The target is ferredoxin:thioredoxin reductase.

Target sequence: MDAQELYEQLKKIQEARGYRFNADMSLTMPLMRSLLANRERYGYMACPCRLASGTFDSDRDIICPCEYRDADLDEFGSCFCGLYVTDEWNKNPELRTTVPERRPPEKLLAALGKK

Starting nanobody (each chain numbered sequentially): EVQLVESGGGVVQPGGSLRLSCAASGFIPGAPSSYWYRQAAGIERELIASIYIFGITIYVKSVKGRFTISRDNSENTMYLQMNSLRAEDTGLYYCAKSLNAYLEDLDEVPEDVDYWGQGTLVTVSS

This is the structural model for those sequences.
Amino acid sequence: MDAQELYEQLKKIQEARGYRFNADMSLTMPLMRSLLANRERYGYMACPCRLASGTFDSDRDIICPCEYRDADLDEFGSCFCGLYVTDEWNKNPELRTTVPERRPPEKLLAALGKK
Amino acid sequence: EVQLVESGGGVVQPGGSLRLSCAASGFIPGAPSSYWYRQAAGIERELIASIYIFGITIYVKSVKGRFTISRDNSENTMYLQMNSLRAEDTGLYYCAKSLNAYLEDLDEVPEDVDYWGQGTLVTVSS
Repeated sequence: MDAQELYEQLKKIQEARGYRFNADMSLTMPLMRSLLANRERYGYMACPCRLASGTFDSDRDIICPCEYRDADLDEFGSCFCGLYVTDEWNKNPELRTTVPERRPPEKLLAALGKK
Repeated sequence: EVQLVESGGGVVQPGGSLRLSCAASGFIPGAPSSYWYRQAAGIERELIASIYIFGITIYVKSVKGRFTISRDNSENTMYLQMNSLRAEDTGLYYCAKSLNAYLEDLDEVPEDVDYWGQGTLVTVSS
């Protein structure tokens, strides 16, 4: 599966649920390639914009689409990676600001402690 | 279109200091890792400093102790403080960001860089 095929598959599912993808393909397509790279490395599509621990149980909250997507869309109009955005965000370059990290740092620190 | 933009390059005497800045011209995705590279004439571009989430920093031996990489809380702006500059530090300095950082590989040179700047020239001459 290549990045274009992944995008088309996700678009069909996620747009039916009311989500929108970043219309800038120079951002969206590299994110698709990065998701596929993580799937090959870990067996799941861990967020490429975060540092993953490499175990499913510890990374569960950041498997794309991540647990933080809806809160970030509501507050900023974009998820942390900029993959999912609102229609307003796509139309208005002035809304395109960096999304701060919502993931508690304890999630990664616990994985580094490894049980 | 999104670009990383470096600033702060210039001409300085040996032993002097410069502070380079790197900012995005638009939206850039959150990234687990950011870098400074430099390129002297006739040499391949080389990684010189890395900064990761949690503030982990790694330097090549030739700059360790003289250069400090840092970033602000927004991760939109990254810095390279260069002290005790030498003639061999002359070159184009590029900031860079990469997706897919791997916890087990933080001390390695990244295979791919996703976002590059255009470079800022640093000249160290007496």

Structures and binding effects alike come from computer modelling, not measurement.

The first mutant is G30->A/L99->E/D105->S. In the binder's CDR1 loop, G30 shares a backbone hydrogen bond with target F80. In CDR3, L99 rests against target P48 and C49, and D105 forms a salt bridge with target R41. The predicted loss is large. No reliable pose emerges, though burying a charge at 99 is one plausible cause.

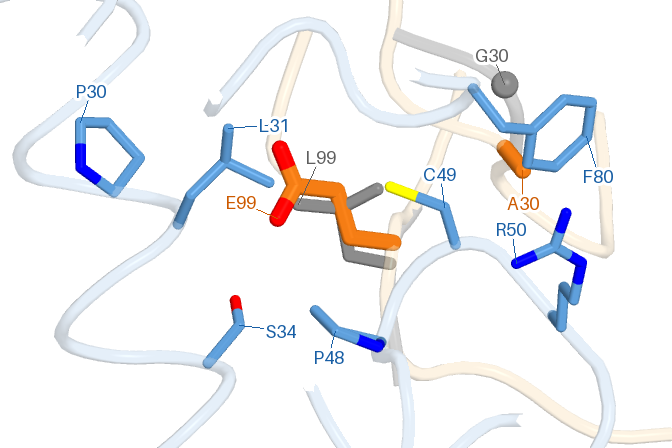
L99->E and G30->A on the earlier pose near target P48, C49 and F80, with old side chains gray, new ones orange and target residues blue. Throughout, dashed lines are the polar contacts of just the one model drawn; the text counts only contacts that most of the models share.

L99->M/Y102->N changes the same leucine and a CDR3 tyrosine lying against target R41 and Y42. Predicted binding improves, making this the running best. M99 keeps the leucine's partners, while N102 stays against R41 and hydrogen-bonds to Y42. Binder A101 gains a backbone bond to target A52, though binder G30 loses its own. The loop may settle better, but neither substitution can be credited alone.

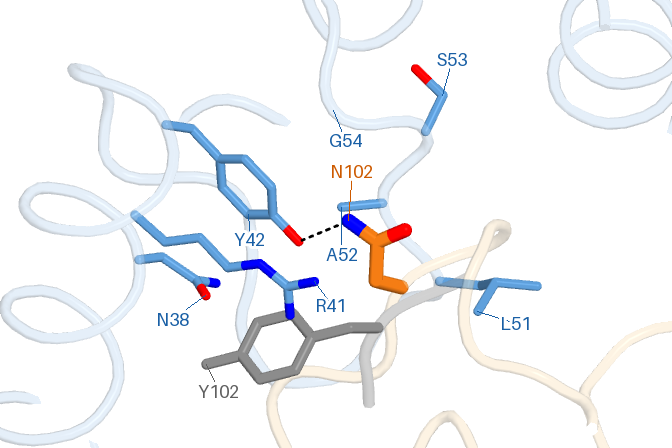
Y102->N beside target R41 and Y42.

Next is F27->H/L103->H/D105->S. CDR1's F27 contacts a target patch including L27, W89 and R96. CDR3's L103 meets target S53, L108, A111 and L112 and bonds to the A52 backbone, while D105 pairs with target R41. The mutant underperforms badly in silico. H27 lies against target T97 and T98, H103 only grazes R41, and the salt bridge disappears. Lost hydrophobic packing probably contributes.

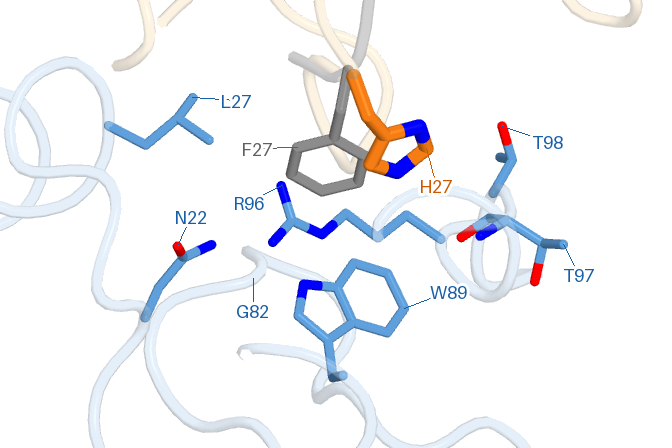
F27->H among target L27, W89, T97 and T98.

In P29->A/F54->G/N102->R, CDR1's P29 starts against target L27, L31 and C81, CDR2's F54 against target E101, P105 and L108, and N102 against target R41 and Y42. Predicted binding is reduced. The smaller residues surrender most of their packing, and R102 puts a positive charge near R41, which loses its bridge to binder D105. Either effect could hurt.

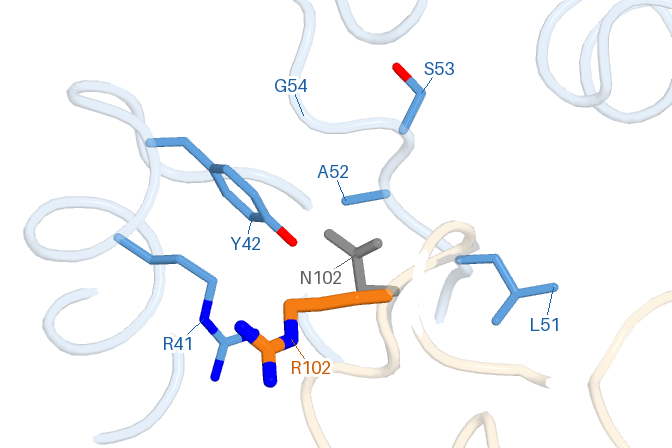
N102->R near target R41 and Y42.

N100->E/L103->H/L106->M stays within CDR3. N100 hydrogen-bonds to target S34, N38 and the P48 backbone, L103 lies along the target helix bearing L108 and L112, and L106 touches target L51. A large predicted loss follows. The complex cannot be placed confidently, perhaps because a polar anchor and a hydrophobic one are disturbed together.

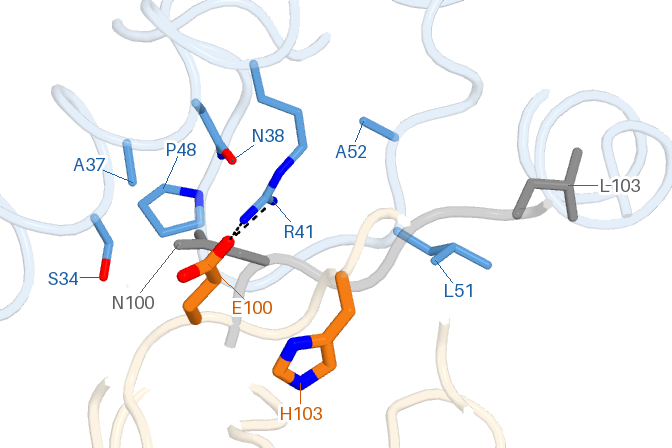
N100->E and L103->H with target S34, N38, P48 and A52.

G30->P/S33->M alters CDR1, where G30 now only brushes target C49 and F80, and S33 has no lasting contact. This mutant outperforms in silico and becomes the running best. P30 nestles against target C49, F80 and C81, and binder N100 gains a hydrogen bond to target S34. Proline may fill space and stiffen the loop. M33 finds no partner, but could help indirectly.

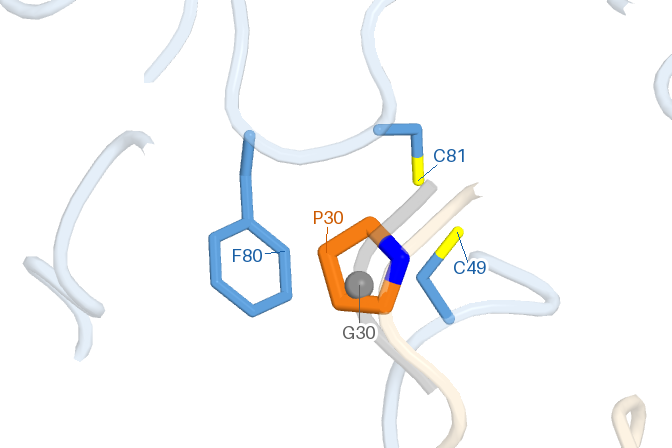
G30->P beside target C49, F80 and C81.

P30->M/L103->Y replaces that newly packed proline and the leucine lying between target L51 and the L108 helix. Predicted binding falls sharply. M30 retains only target F80. Y103 reaches target K115 but gives up L108, A111 and the A52 backbone bond, suggesting that the larger residues fit poorly.

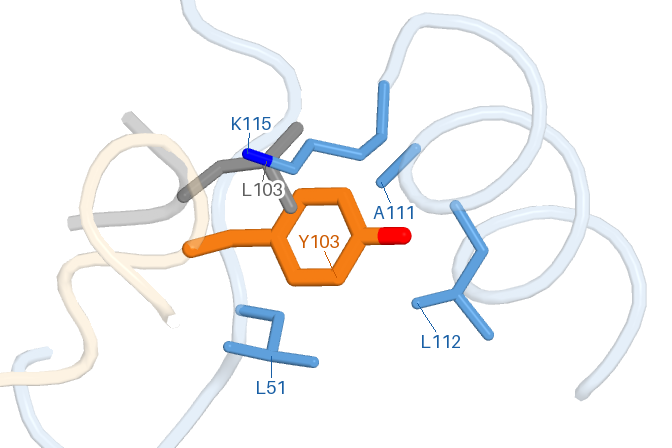
L103->Y near target L51, L112 and K115, with the old binder overlaid on the new pose.

L103->N/D105->S puts small polar residues in place of the same leucine and the aspartate paired with target R41. The result is a predicted loss. The binder shifts, N103 merely skims R41, and S105 has no stable partner. Asparagine is close to leucine in size but probably too polar for its niche, and the missing bridge may add to the cost.

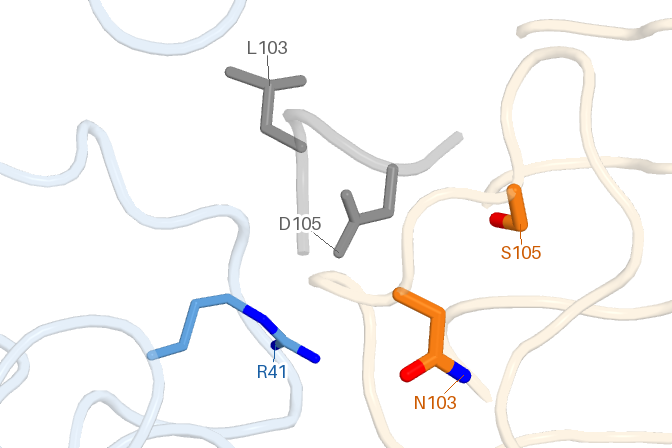
L103->N and D105->S near target R41, with the old binder overlaid on the new pose.

With P29->R/M99->N, the affected contacts are target L27 and L31 for the proline, and target P48 and C49 for the methionine. Predicted binding is greatly reduced. In a shifted pose, R29 hydrogen-bonds to the target backbone at F80 and V99, and N99 to target S34. These bonds apparently cannot repay the disrupted nonpolar packing.

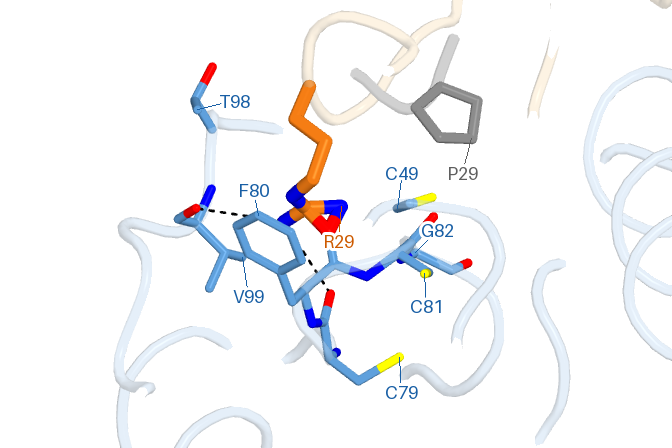
P29->R near target F80, C81 and V99, with the old binder overlaid on the new pose.

Y52->L/I53->P/E104->D involves residues with little contact: CDR2's I53 grazes target C49 and E101, while its neighbour Y52 and CDR3's E104 hold nothing steadily. There is a predicted gain, and all three substitutions join the running best. L52 and P53 both meet target L51, P53 also reaches target L108, and D104 forms a salt bridge with target K115. Better burial of L51 and the added charge pair may both help.

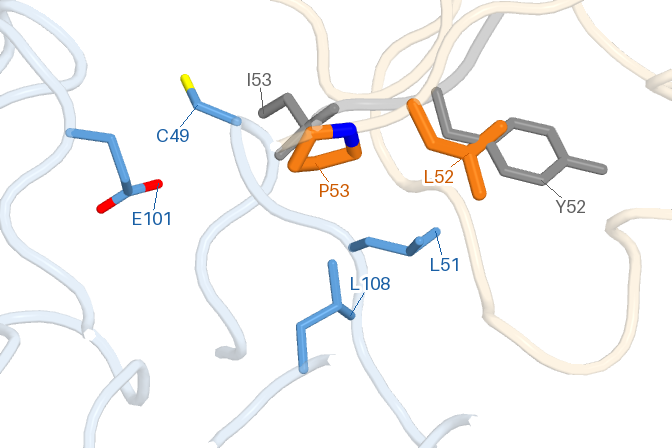
I53->P and Y52->L around target L51 and L108.

In P32->D/F54->L, CDR1's P32 begins on target C49, R50 and L51, and F54 on target E101, P105 and L108. The mutant underperforms by a wide margin in silico. L54 still lies against the target helix, but D32 scarcely reaches C49, and binder N100 loses some contacts. A carboxylate seems a poor replacement for the proline ring, although its effect is not isolated.

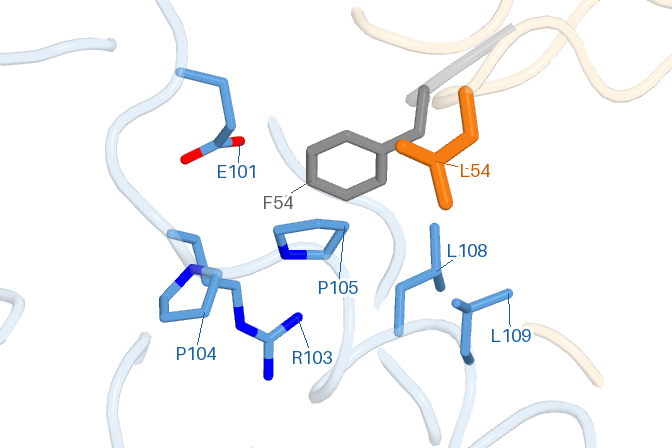
F54->L beside target P105, L108 and L109.

P30->A/N102->Y trims the proline touching target C49, F80 and C81, and restores tyrosine where asparagine bonds to target Y42. Predicted binding declines. A30 keeps only F80, while Y102 spreads onto target S53 and G54 without that hydrogen bond. The broader contact seemingly does not offset what is lost.

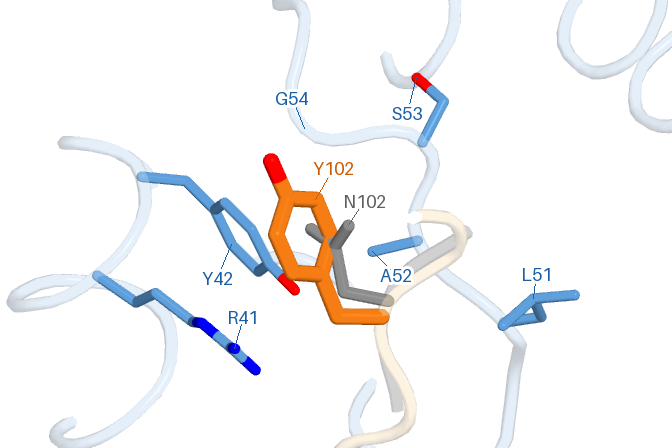
N102->Y with target R41, Y42, S53 and G54.

P32->Q/L103->F changes two residues that both touch target L51, the proline also covering target C49 and R50 and the leucine reaching the L108 helix. This brings a predicted loss. The pose moves, Q32 disengages, and F103 only brushes target R41. Hydrophobicity alone may be insufficient at 103, though the proline's removal could also explain the shift.

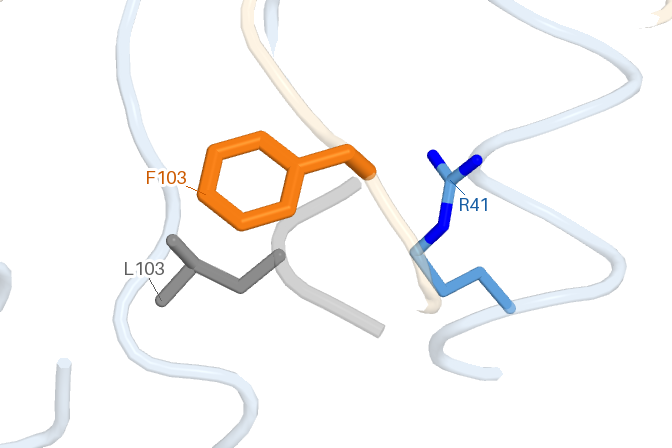
L103->F near target R41, with the old binder overlaid on the new pose.

P30->G/N100->I removes the ring against target C49, F80 and C81, along with the amide bonded to target S34 and N38. Predicted binding drops steeply. There is no dependable pose to inspect, but glycine likely loosens CDR1, and isoleucine's side chain cannot form hydrogen bonds.

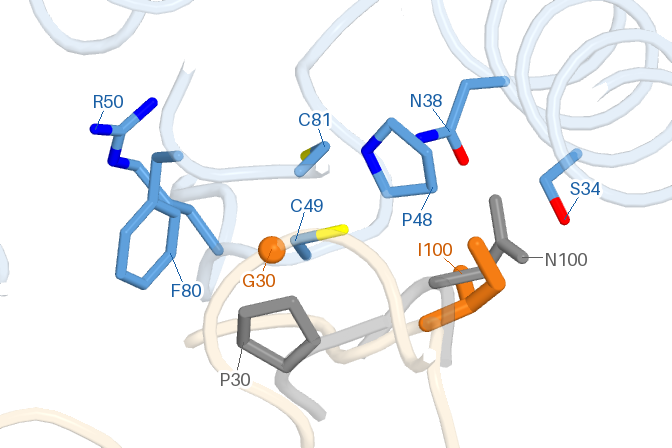
N100->I and P30->G on the earlier pose near target S34, N38, C49 and F80.

P30->I/L106->K tries a branched residue in the same proline's place beside target F80, and a charge where leucine touches target L51. In silico, it underperforms heavily. The binder repositions, leaving I30 against target T98 and K106 without a steady contact. Isoleucine may be the wrong shape here, and lysine too polar to cover L51.

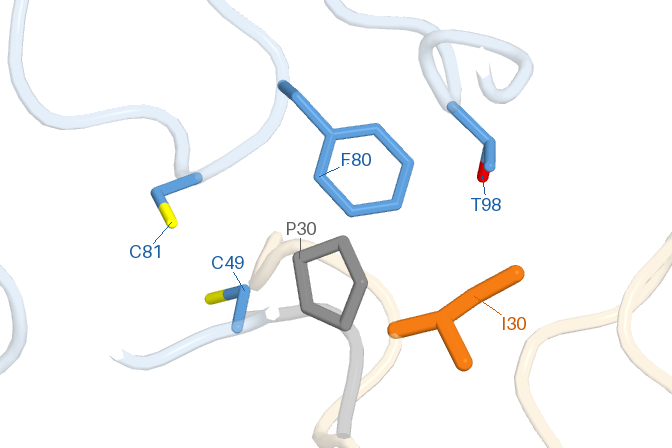
P30->I with target C49, F80, C81 and T98.

P53->L/T57->K/N100->I spans CDR2 and CDR3. P53 sits on target L51 and L108, T57 has no regular partner, and N100 bonds to target S34, N38 and P48. The predicted loss is severe. L53 hardly reaches L51, K57 stays unengaged, and I100 contacts only target A37. Binder A101 also loses its backbone bond, so a broken CDR3 hydrogen-bond network is a likely contributor.

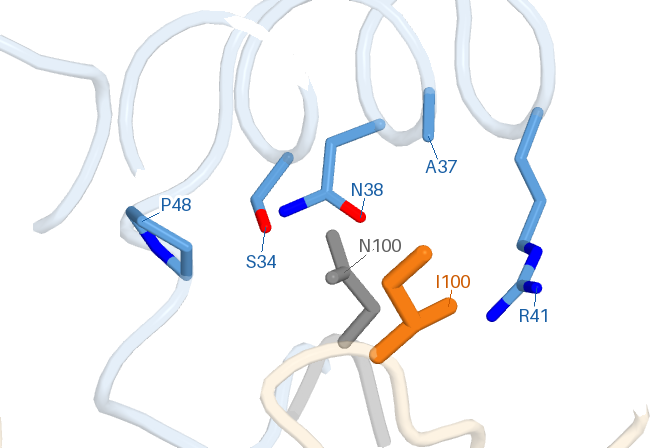
N100->I among target S34, A37 and N38.

P53->D/I56->F replaces the same proline on target L51 and L108, plus a CDR2 isoleucine that skims target L108, L109 and L112. Predicted binding is reduced. D53 hydrogen-bonds to the L51 backbone but leaves L108, and F56 makes no lasting contact. This leucine-rich surface probably prefers compact nonpolar partners.

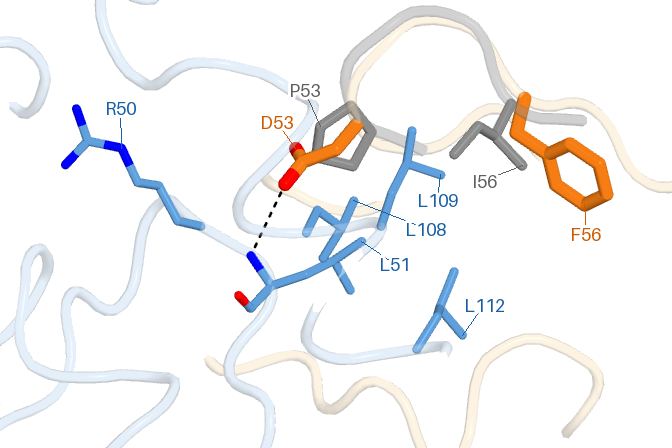
P53->D and I56->F near target L51, L108, L109 and L112.

The overall best carries G30->P/S33->M/Y52->L/I53->P/L99->M/Y102->N/E104->D. Its interface is confidently modelled, and its predicted binding is greatly improved over the start.

Final sequence: EVQLVESGGGVVQPGGSLRLSCAASGFIPPAPMSYWYRQAAGIERELIASILPFGITIYVKSVKGRFTISRDNSENTMYLQMNSLRAEDTGLYYCAKSMNANLDDLDEVPEDVDYWGQGTLVTVSS

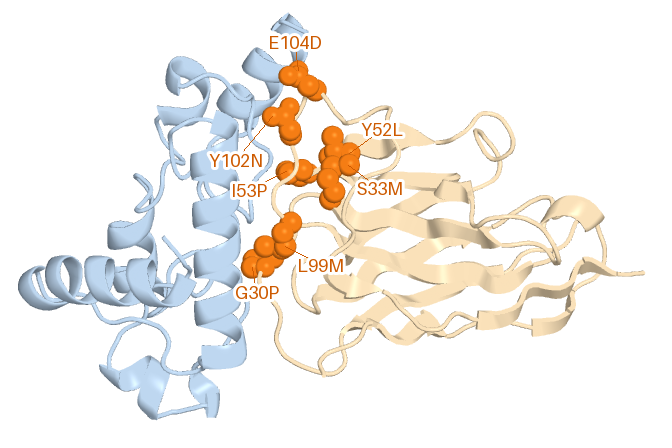
The final complex, with the target pale blue, the binder pale orange and substituted side chains as orange spheres.

The predictions favor close nonpolar packing around the target's P48 to L51 loop. The binder supplies it through prolines at 30, 32 and 53, leucines at 52, 103 and 106, and methionine at 99. On the flanks, binder F27 and P29 cover target L27, while binder F54 and L103 rest on the target's L108 helix.

The favored polar contacts come from CDR3: asparagine at 100 for target S34 and N38, asparagine at 102 for target Y42, aspartates at 104 and 105 for target K115 and R41, and backbone bonds from 101 and 103 to target A52.

The predictions argue against charged or polar residues at the packing positions, replacing binder P30, N100 or L103, and placing a positive charge beside target R41. Because substitutions always came in groups, these preferences are inferences, best supported where different mutants point the same way.